The starting design is an antibody Fv set against a UPF0506 domain-containing protein from Paragonimus, where it rests mainly on loops.

The target sequence: MMTGCVIFWSVLLLLTVKEARADDCKEVGEICDGTVFNRCCGELRCQRTFTSRGTCRQCIANGYLCGTDSHCCSKNCYFFQCRS

The starting design: VH: DVQLQESGPSLVKPSQTLSLTCSVTGDSVTSNVWSWIRKFPGNRLEYMGYVIDEENTDYNPSLKSRISITRDTSKNQYYLDLNSVTTEDTATYYCANGQLDYWGQGTLVTVSA VL: DIVLTQSPATLSVTPGNSVSLSCRASQSIGNDLHWYQQKSHESPRLLIKYTSTRASGIPSRFRGRGRGTRFRLSINSVETEDFGMYFCQQNIKFHATFGGGTKLEIK

Backbone model:
């Protein structure tokens, strides 16, 4: 499995960026905006729409922006929105 | 009122990296999902991947070993990098949003020695 | 991957007549089937989303129907501006795939 090589290069860049801003990550309920400057801590996800800043959550509620199923509370990311 | 415009080279040599820029006007690059799609000679369309932000990107599995899609919020742009191109990568490249209802005009990239 | 098969590859029609284009999915995609038009030297234009919902500004002569694995786009009373390529597209699971297209041309 070569997912490690791709993840390693991406993780190396992300780790460099994360280390530079690890002190500034946002906790549950704090404001995030989908940029690295307002990144949620750890496994938290920025619950936001296309047009507004959001808040960091453990999982993303229905109607909010997602990239993958596992980010949604519903475990269903459909066309970049969490859905039942 | 959202407008997307592709830019970059029209000719790339085999084994090199194809690098394209999509300039976004009328909206912030942080406020949408941004995609790359290509159309081969013969009218076949292929979805290449998307970027939402630095933590949320994904790619067509057929390209995953050699594609990168990134954004620059200060320039309001997003980018395609496709490594190790061959003549089979000759296509018209489109930037588009994630819902695929806003498209750029497309740019033809020819991969030739 | 979910394969979308469009038929016919080419459809010749006299303006004023009606046509129907077919798209078949290799597995069920519910209603997650969208239709695009692409004329020469233009970018794709969204016509129909979610099987039957017309996109903003699309004339009512364009109608979509279907379910599961079988979908159709109907164009009632074809106009001269309707000639070009038509593609179906699905996104029920990442990643999107497109049909091979139907060329609508003047008879």

Nothing here is measured in a laboratory: the structures and the effect of every mutation are computed predictions. Antibody residues carry H: or L: for the heavy or light chain and are numbered sequentially along each, while target residues have no prefix.

The heavy chain covers F50 and F80 with H:V33, and its CDR-H2 loop lies along V36, R39, L65 and G67. H:Q99 and L:N91 meet F79, while L:D32 and L:I92 touch Y78. Each mutant is compared with the template, the best design up to that point.

The first mutant combines E to D at position H:54, in CDR-H2, with A to F at position L:96, in CDR-L3, and it ranks better. H:E54 rested against V36, whereas the shorter aspartate touches T35 and hydrogen-bonds to the backbone of G34 and V36, although framework residue H:R71 loses its bond to G34. L:A96 had no lasting contact, but the new ring lies against F79 and F80. Either mutation could account for the gain, and both enter the template.

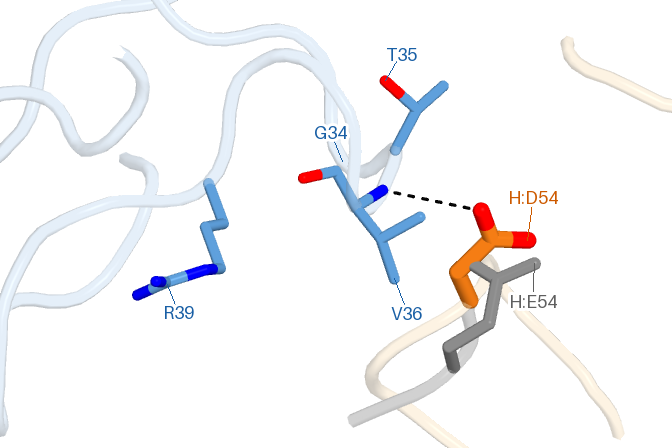
E to D at H:54 near G34, T35, V36 and R39, with the old side chain gray, the new one orange and target residues blue. Here and below, any dashes link polar atoms that lie close in one sampled model; the text goes by what most predictions agree on, which may be fewer bonds.

Pairing D to Q at position H:53 with D to N at position H:54 is predicted to diminish binding sharply. The template has a salt bridge from H:D53 to R48 and backbone hydrogen bonds at H:D54, but the mutant cannot be placed reliably. Removing two neighbouring negative charges near an arginine may be costly, though their effects cannot be separated.

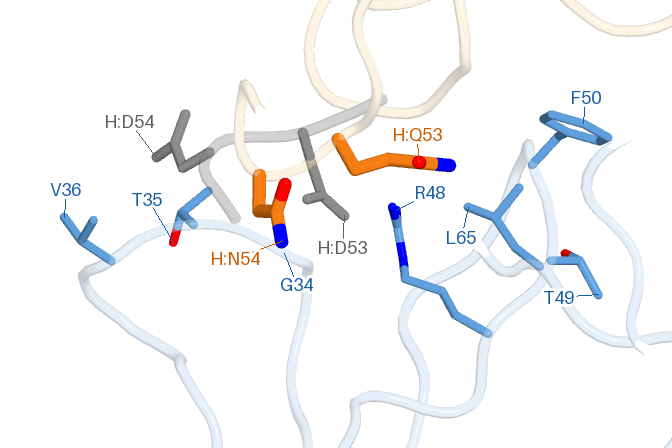
D to Q at H:53 and D to N at H:54, near G34, V36, R48 and F50.

With D to E at position H:53, predicted affinity is about unchanged. Glutamate keeps the contact with G34 and the salt bridge to R48, which suggests room for a longer acid. H:E55 also gains a salt bridge to R39, without evident benefit, and the template keeps aspartate.

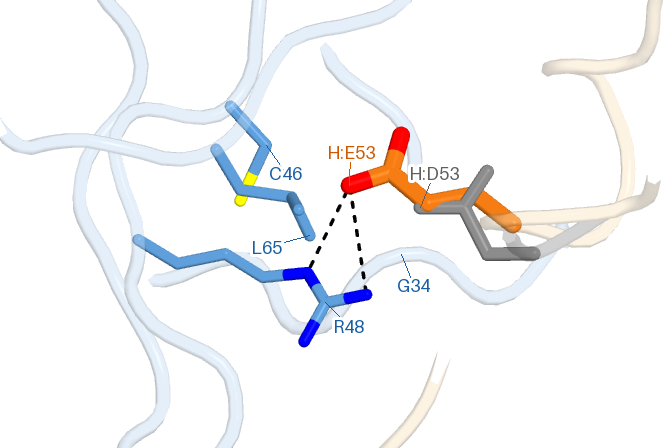
D to E at H:53, beside G34, R48 and L65.

V to W at position H:33, in CDR-H1, gives a mutant that ranks far worse. Valine fits against F50 and F80, while tryptophan leaves no convincing model of the complex. Its double ring is probably too bulky for that space.

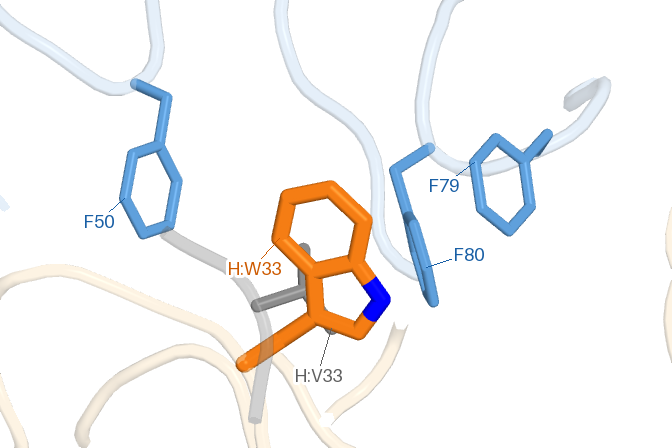
V to W at H:33, with F50, F79 and F80.

The next mutant carries V to L at position H:33 and Y to L at position L:50, in CDR-L2, and is expected to be a much weaker binder. The original residues touch F50 and F80, and Y78, respectively, but how the leucines would sit is unresolved. This pair alone cannot show which is responsible.

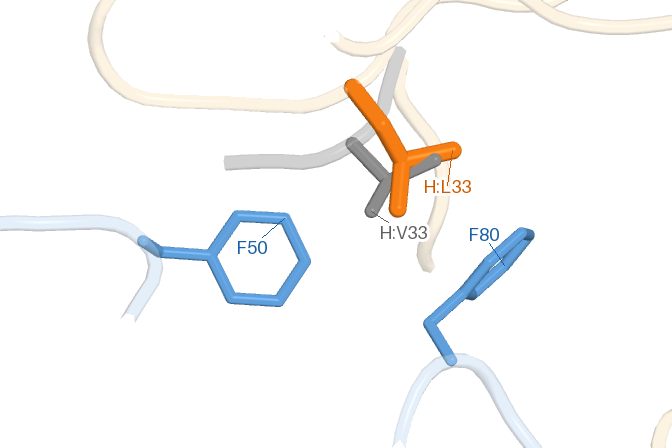
V to L at H:33, with F50 and F80.

F to L at position L:96 lowers predicted affinity. Leucine, like the original alanine, makes no persistent contact, whereas phenylalanine reaches both F79 and F80. Greasiness alone seems insufficient, and the ring probably contributed to the first mutant's gain.

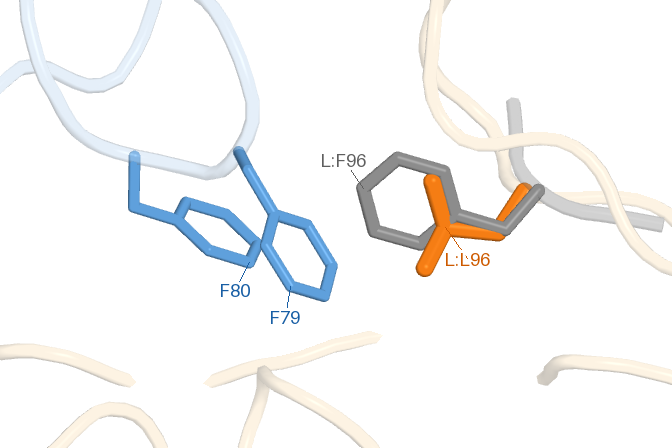
F to L at L:96, facing F79 and F80.

On its own, V to L at position H:33 ranks far worse. The fit against F50 and F80 again gives way to an uncertain placement, so this mutation suffices for a loss like that of the double mutant, and the role of L:50 stays open. Even one extra carbon, with the branch point moved outward, appears to be poorly accommodated.

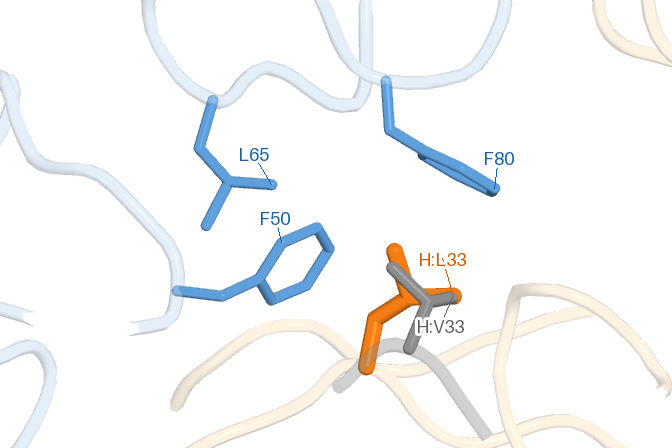
V to L at H:33, among F50, L65 and F80.

N to S at position L:91, in CDR-L3, is predicted to boost binding. Both residues touch F79, and the differences lie elsewhere. H:T30 and H:R71 regain hydrogen bonds to R48 and G34, H:Q99 reaches F50, and L:D32 lets go of Y78. The smaller side chain may let the heavy chain settle closer. Serine joins the template.

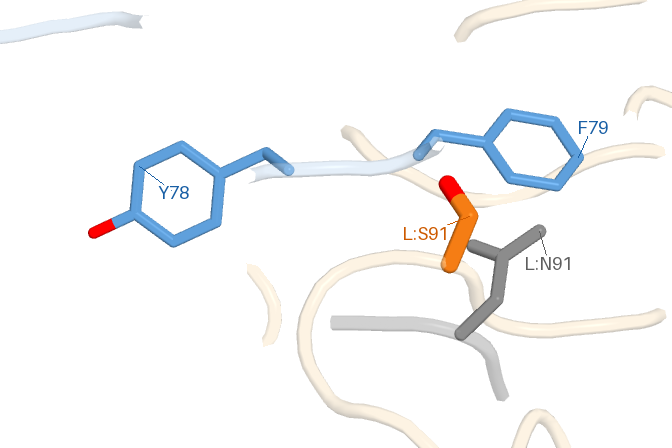
N to S at L:91, next to Y78 and F79.

D to Y at position H:54 leaves the ranking essentially level. Aspartate's hydrogen bond to the V36 backbone is exchanged for a broad contact with G34, T35, V36 and R39, and H:E55 pairs with R45. The position evidently needs neither a charge nor a small side chain in this setting. Aspartate stays.

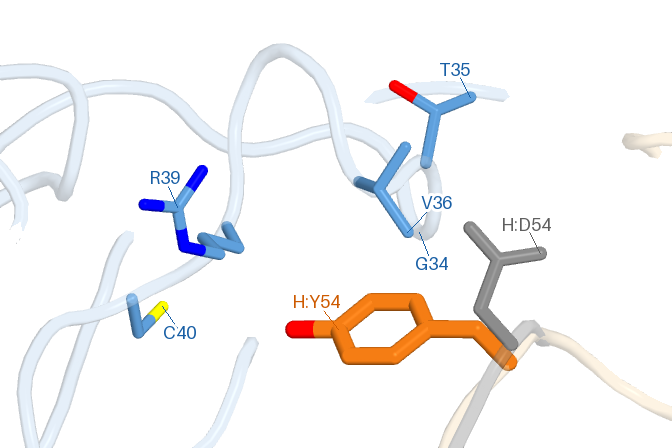
D to Y at H:54, alongside G34, T35, V36 and R39.

I to L at position H:52, in CDR-H2, yields what is expected to be a stronger binder. Isoleucine touches L65, and leucine reaches C66 as well. H:N32 meets F50, and H:E55 gains a salt bridge to R45 and a backbone hydrogen bond with T68. Meanwhile H:V33 loses F50, and H:D53 loses G34 and its bridge to R48, which is therefore dispensable here. The altered branching probably seats the loop better, and this mutant becomes the template.

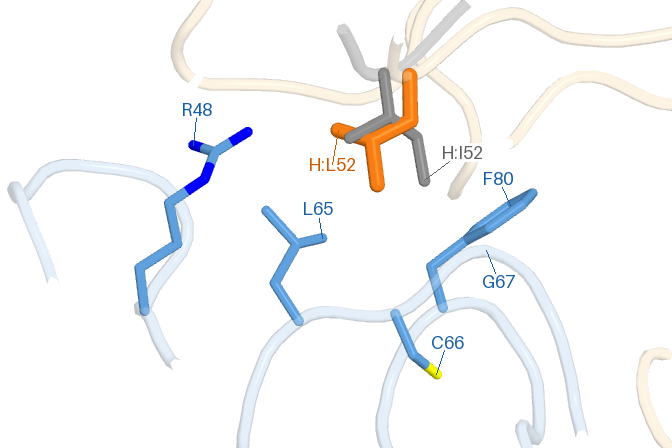
I to L at H:52, with L65, C66, G67 and F80.

For I to L at position L:92, in CDR-L3, no real change in binding is predicted. Either isomer rests on Y78, so this contact seems indifferent to branching. Isoleucine is retained.

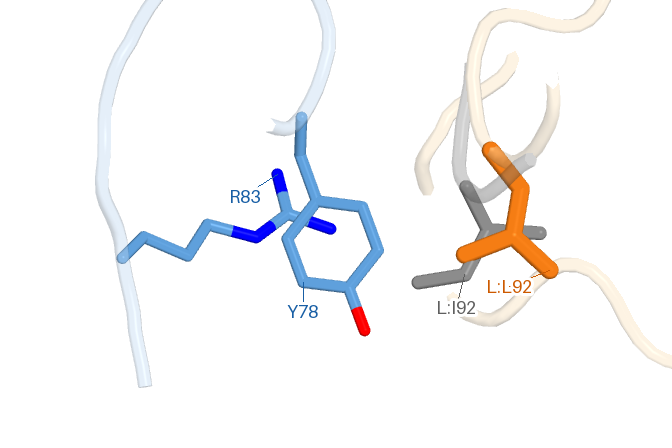
I to L at L:92, near Y78 and R83.

Predicted affinity is lower with Q to Y at position H:99, in CDR-H3. Tyrosine still touches F50 and F79 and adds Q81, but it trades a hydrogen bond to the F79 backbone for one to Q81. Some heavy-chain contacts with F50 and G34 return, while H:E55 loses R45 and T68, and H:N56 loses its bond to G67. The larger ring may shift the heavy chain away from a more favorable arrangement.

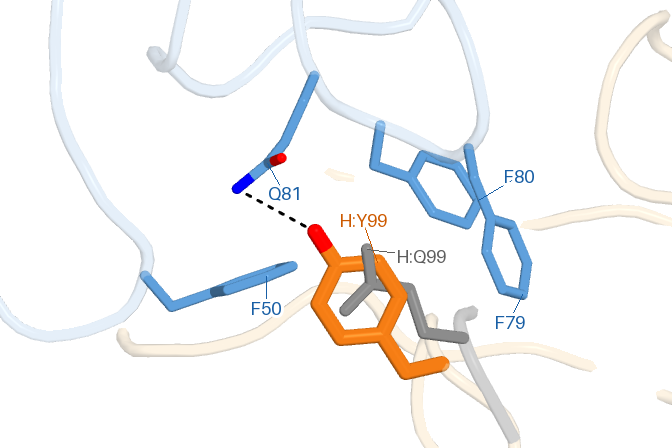
Q to Y at H:99, with F50, F79, F80 and Q81.

Y to D at position H:50, in CDR-H2, ranks far worse. Tyrosine both lies against F80 and hydrogen-bonds to the G67 backbone, and without it no dependable binding geometry emerges. Aspartate is probably too short for either role and would put a charge beside a nonpolar ring.

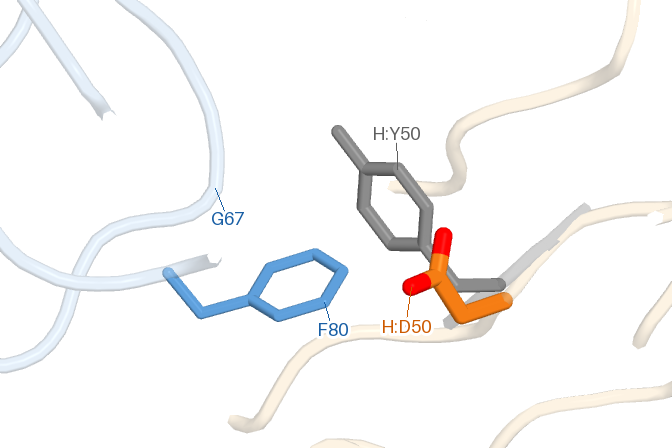
Y to D at H:50, with the mutant laid onto the template's pose near G67 and F80.

S to G at position H:31, in CDR-H1, is predicted to diminish binding. Both residues only graze R48, F50 and T51, so direct contacts do not explain the result. Farther off, H:E55 and H:N56 lose hydrogen bonds along G67 and T68, perhaps because glycine loosens CDR-H1 and disturbs the neighbouring loop.

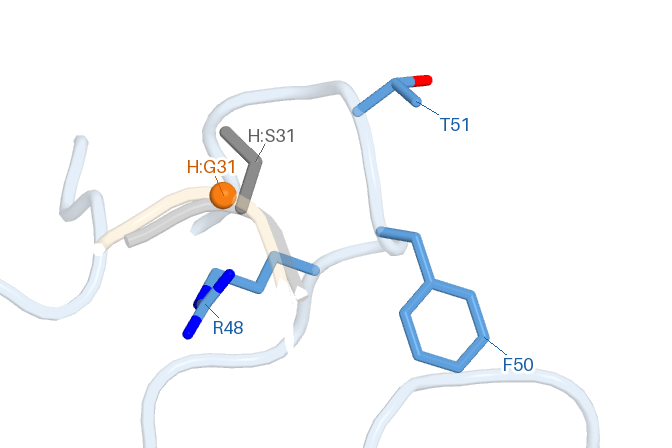
S to G at H:31, near R48, F50 and T51.

F to D at position L:96 produces a mutant expected to bind more weakly. The contact with F79 and F80 disappears, and the antibody adopts a different pose in which aspartate touches T51. As with leucine, the likely cost is the missing ring, here replaced by a charge ill suited to an aromatic patch.

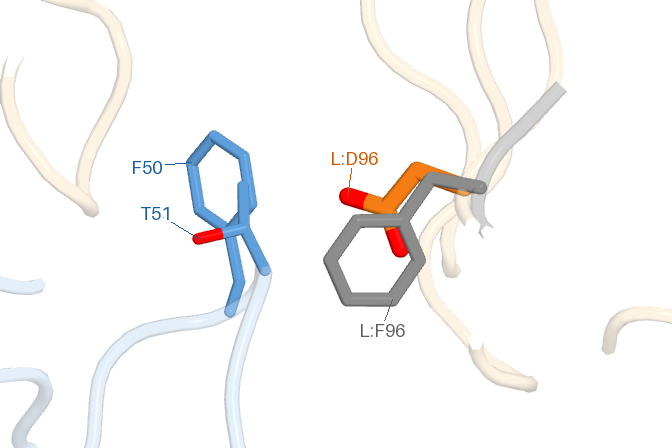
F to D at L:96, with the old binder laid onto the new pose beside F50 and T51.

The best design is the template carrying E to D at H:54, I to L at H:52, N to S at L:91 and A to F at L:96. It ranks far better than the start, although its modelled interface is only moderately certain.

Its sequence: VH: DVQLQESGPSLVKPSQTLSLTCSVTGDSVTSNVWSWIRKFPGNRLEYMGYVLDDENTDYNPSLKSRISITRDTSKNQYYLDLNSVTTEDTATYYCANGQLDYWGQGTLVTVSA VL: DIVLTQSPATLSVTPGNSVSLSCRASQSIGNDLHWYQQKSHESPRLLIKYTSTRASGIPSRFRGRGRGTRFRLSINSVETEDFGMYFCQQSIKFHFTFGGGTKLEIK

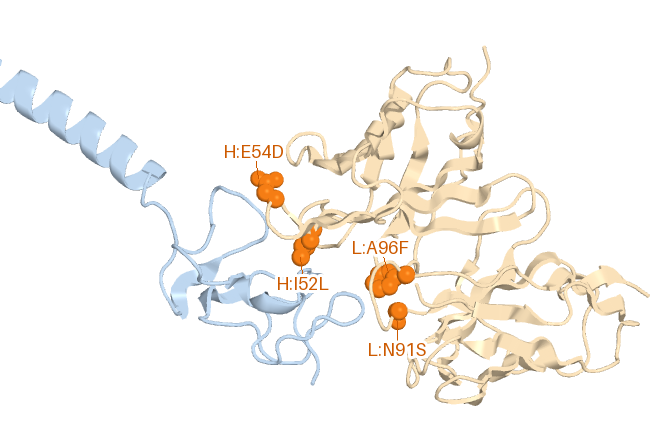
The final complex, with the target pale blue, the antibody pale orange and side chains that differ from the start shown as orange spheres.

The predictions favor a binder that fits closely around F50, Y78, F79 and F80. That means phenylalanine at L:96 against F79 and F80, compact valine at H:33, small serine at L:91, and tyrosine at H:50 to link F80 with the G67 backbone. Glutamine at H:99 does better than tyrosine, plausibly because it touches the rings while bonding to the F79 backbone. Beside this cluster, leucine at H:52 covers L65 and C66, and the polar H:E55 and H:N56 engage R45, G67, T68 and H71, though these two were never varied.

There is latitude at H:53 for either acid, at H:54 for aspartate or tyrosine, and at L:92 for isoleucine or leucine. The predictions argue against enlarging H:33, giving up the rings at H:50 or L:96, placing glycine at H:31, or turning both acids at H:53 and H:54 into amides.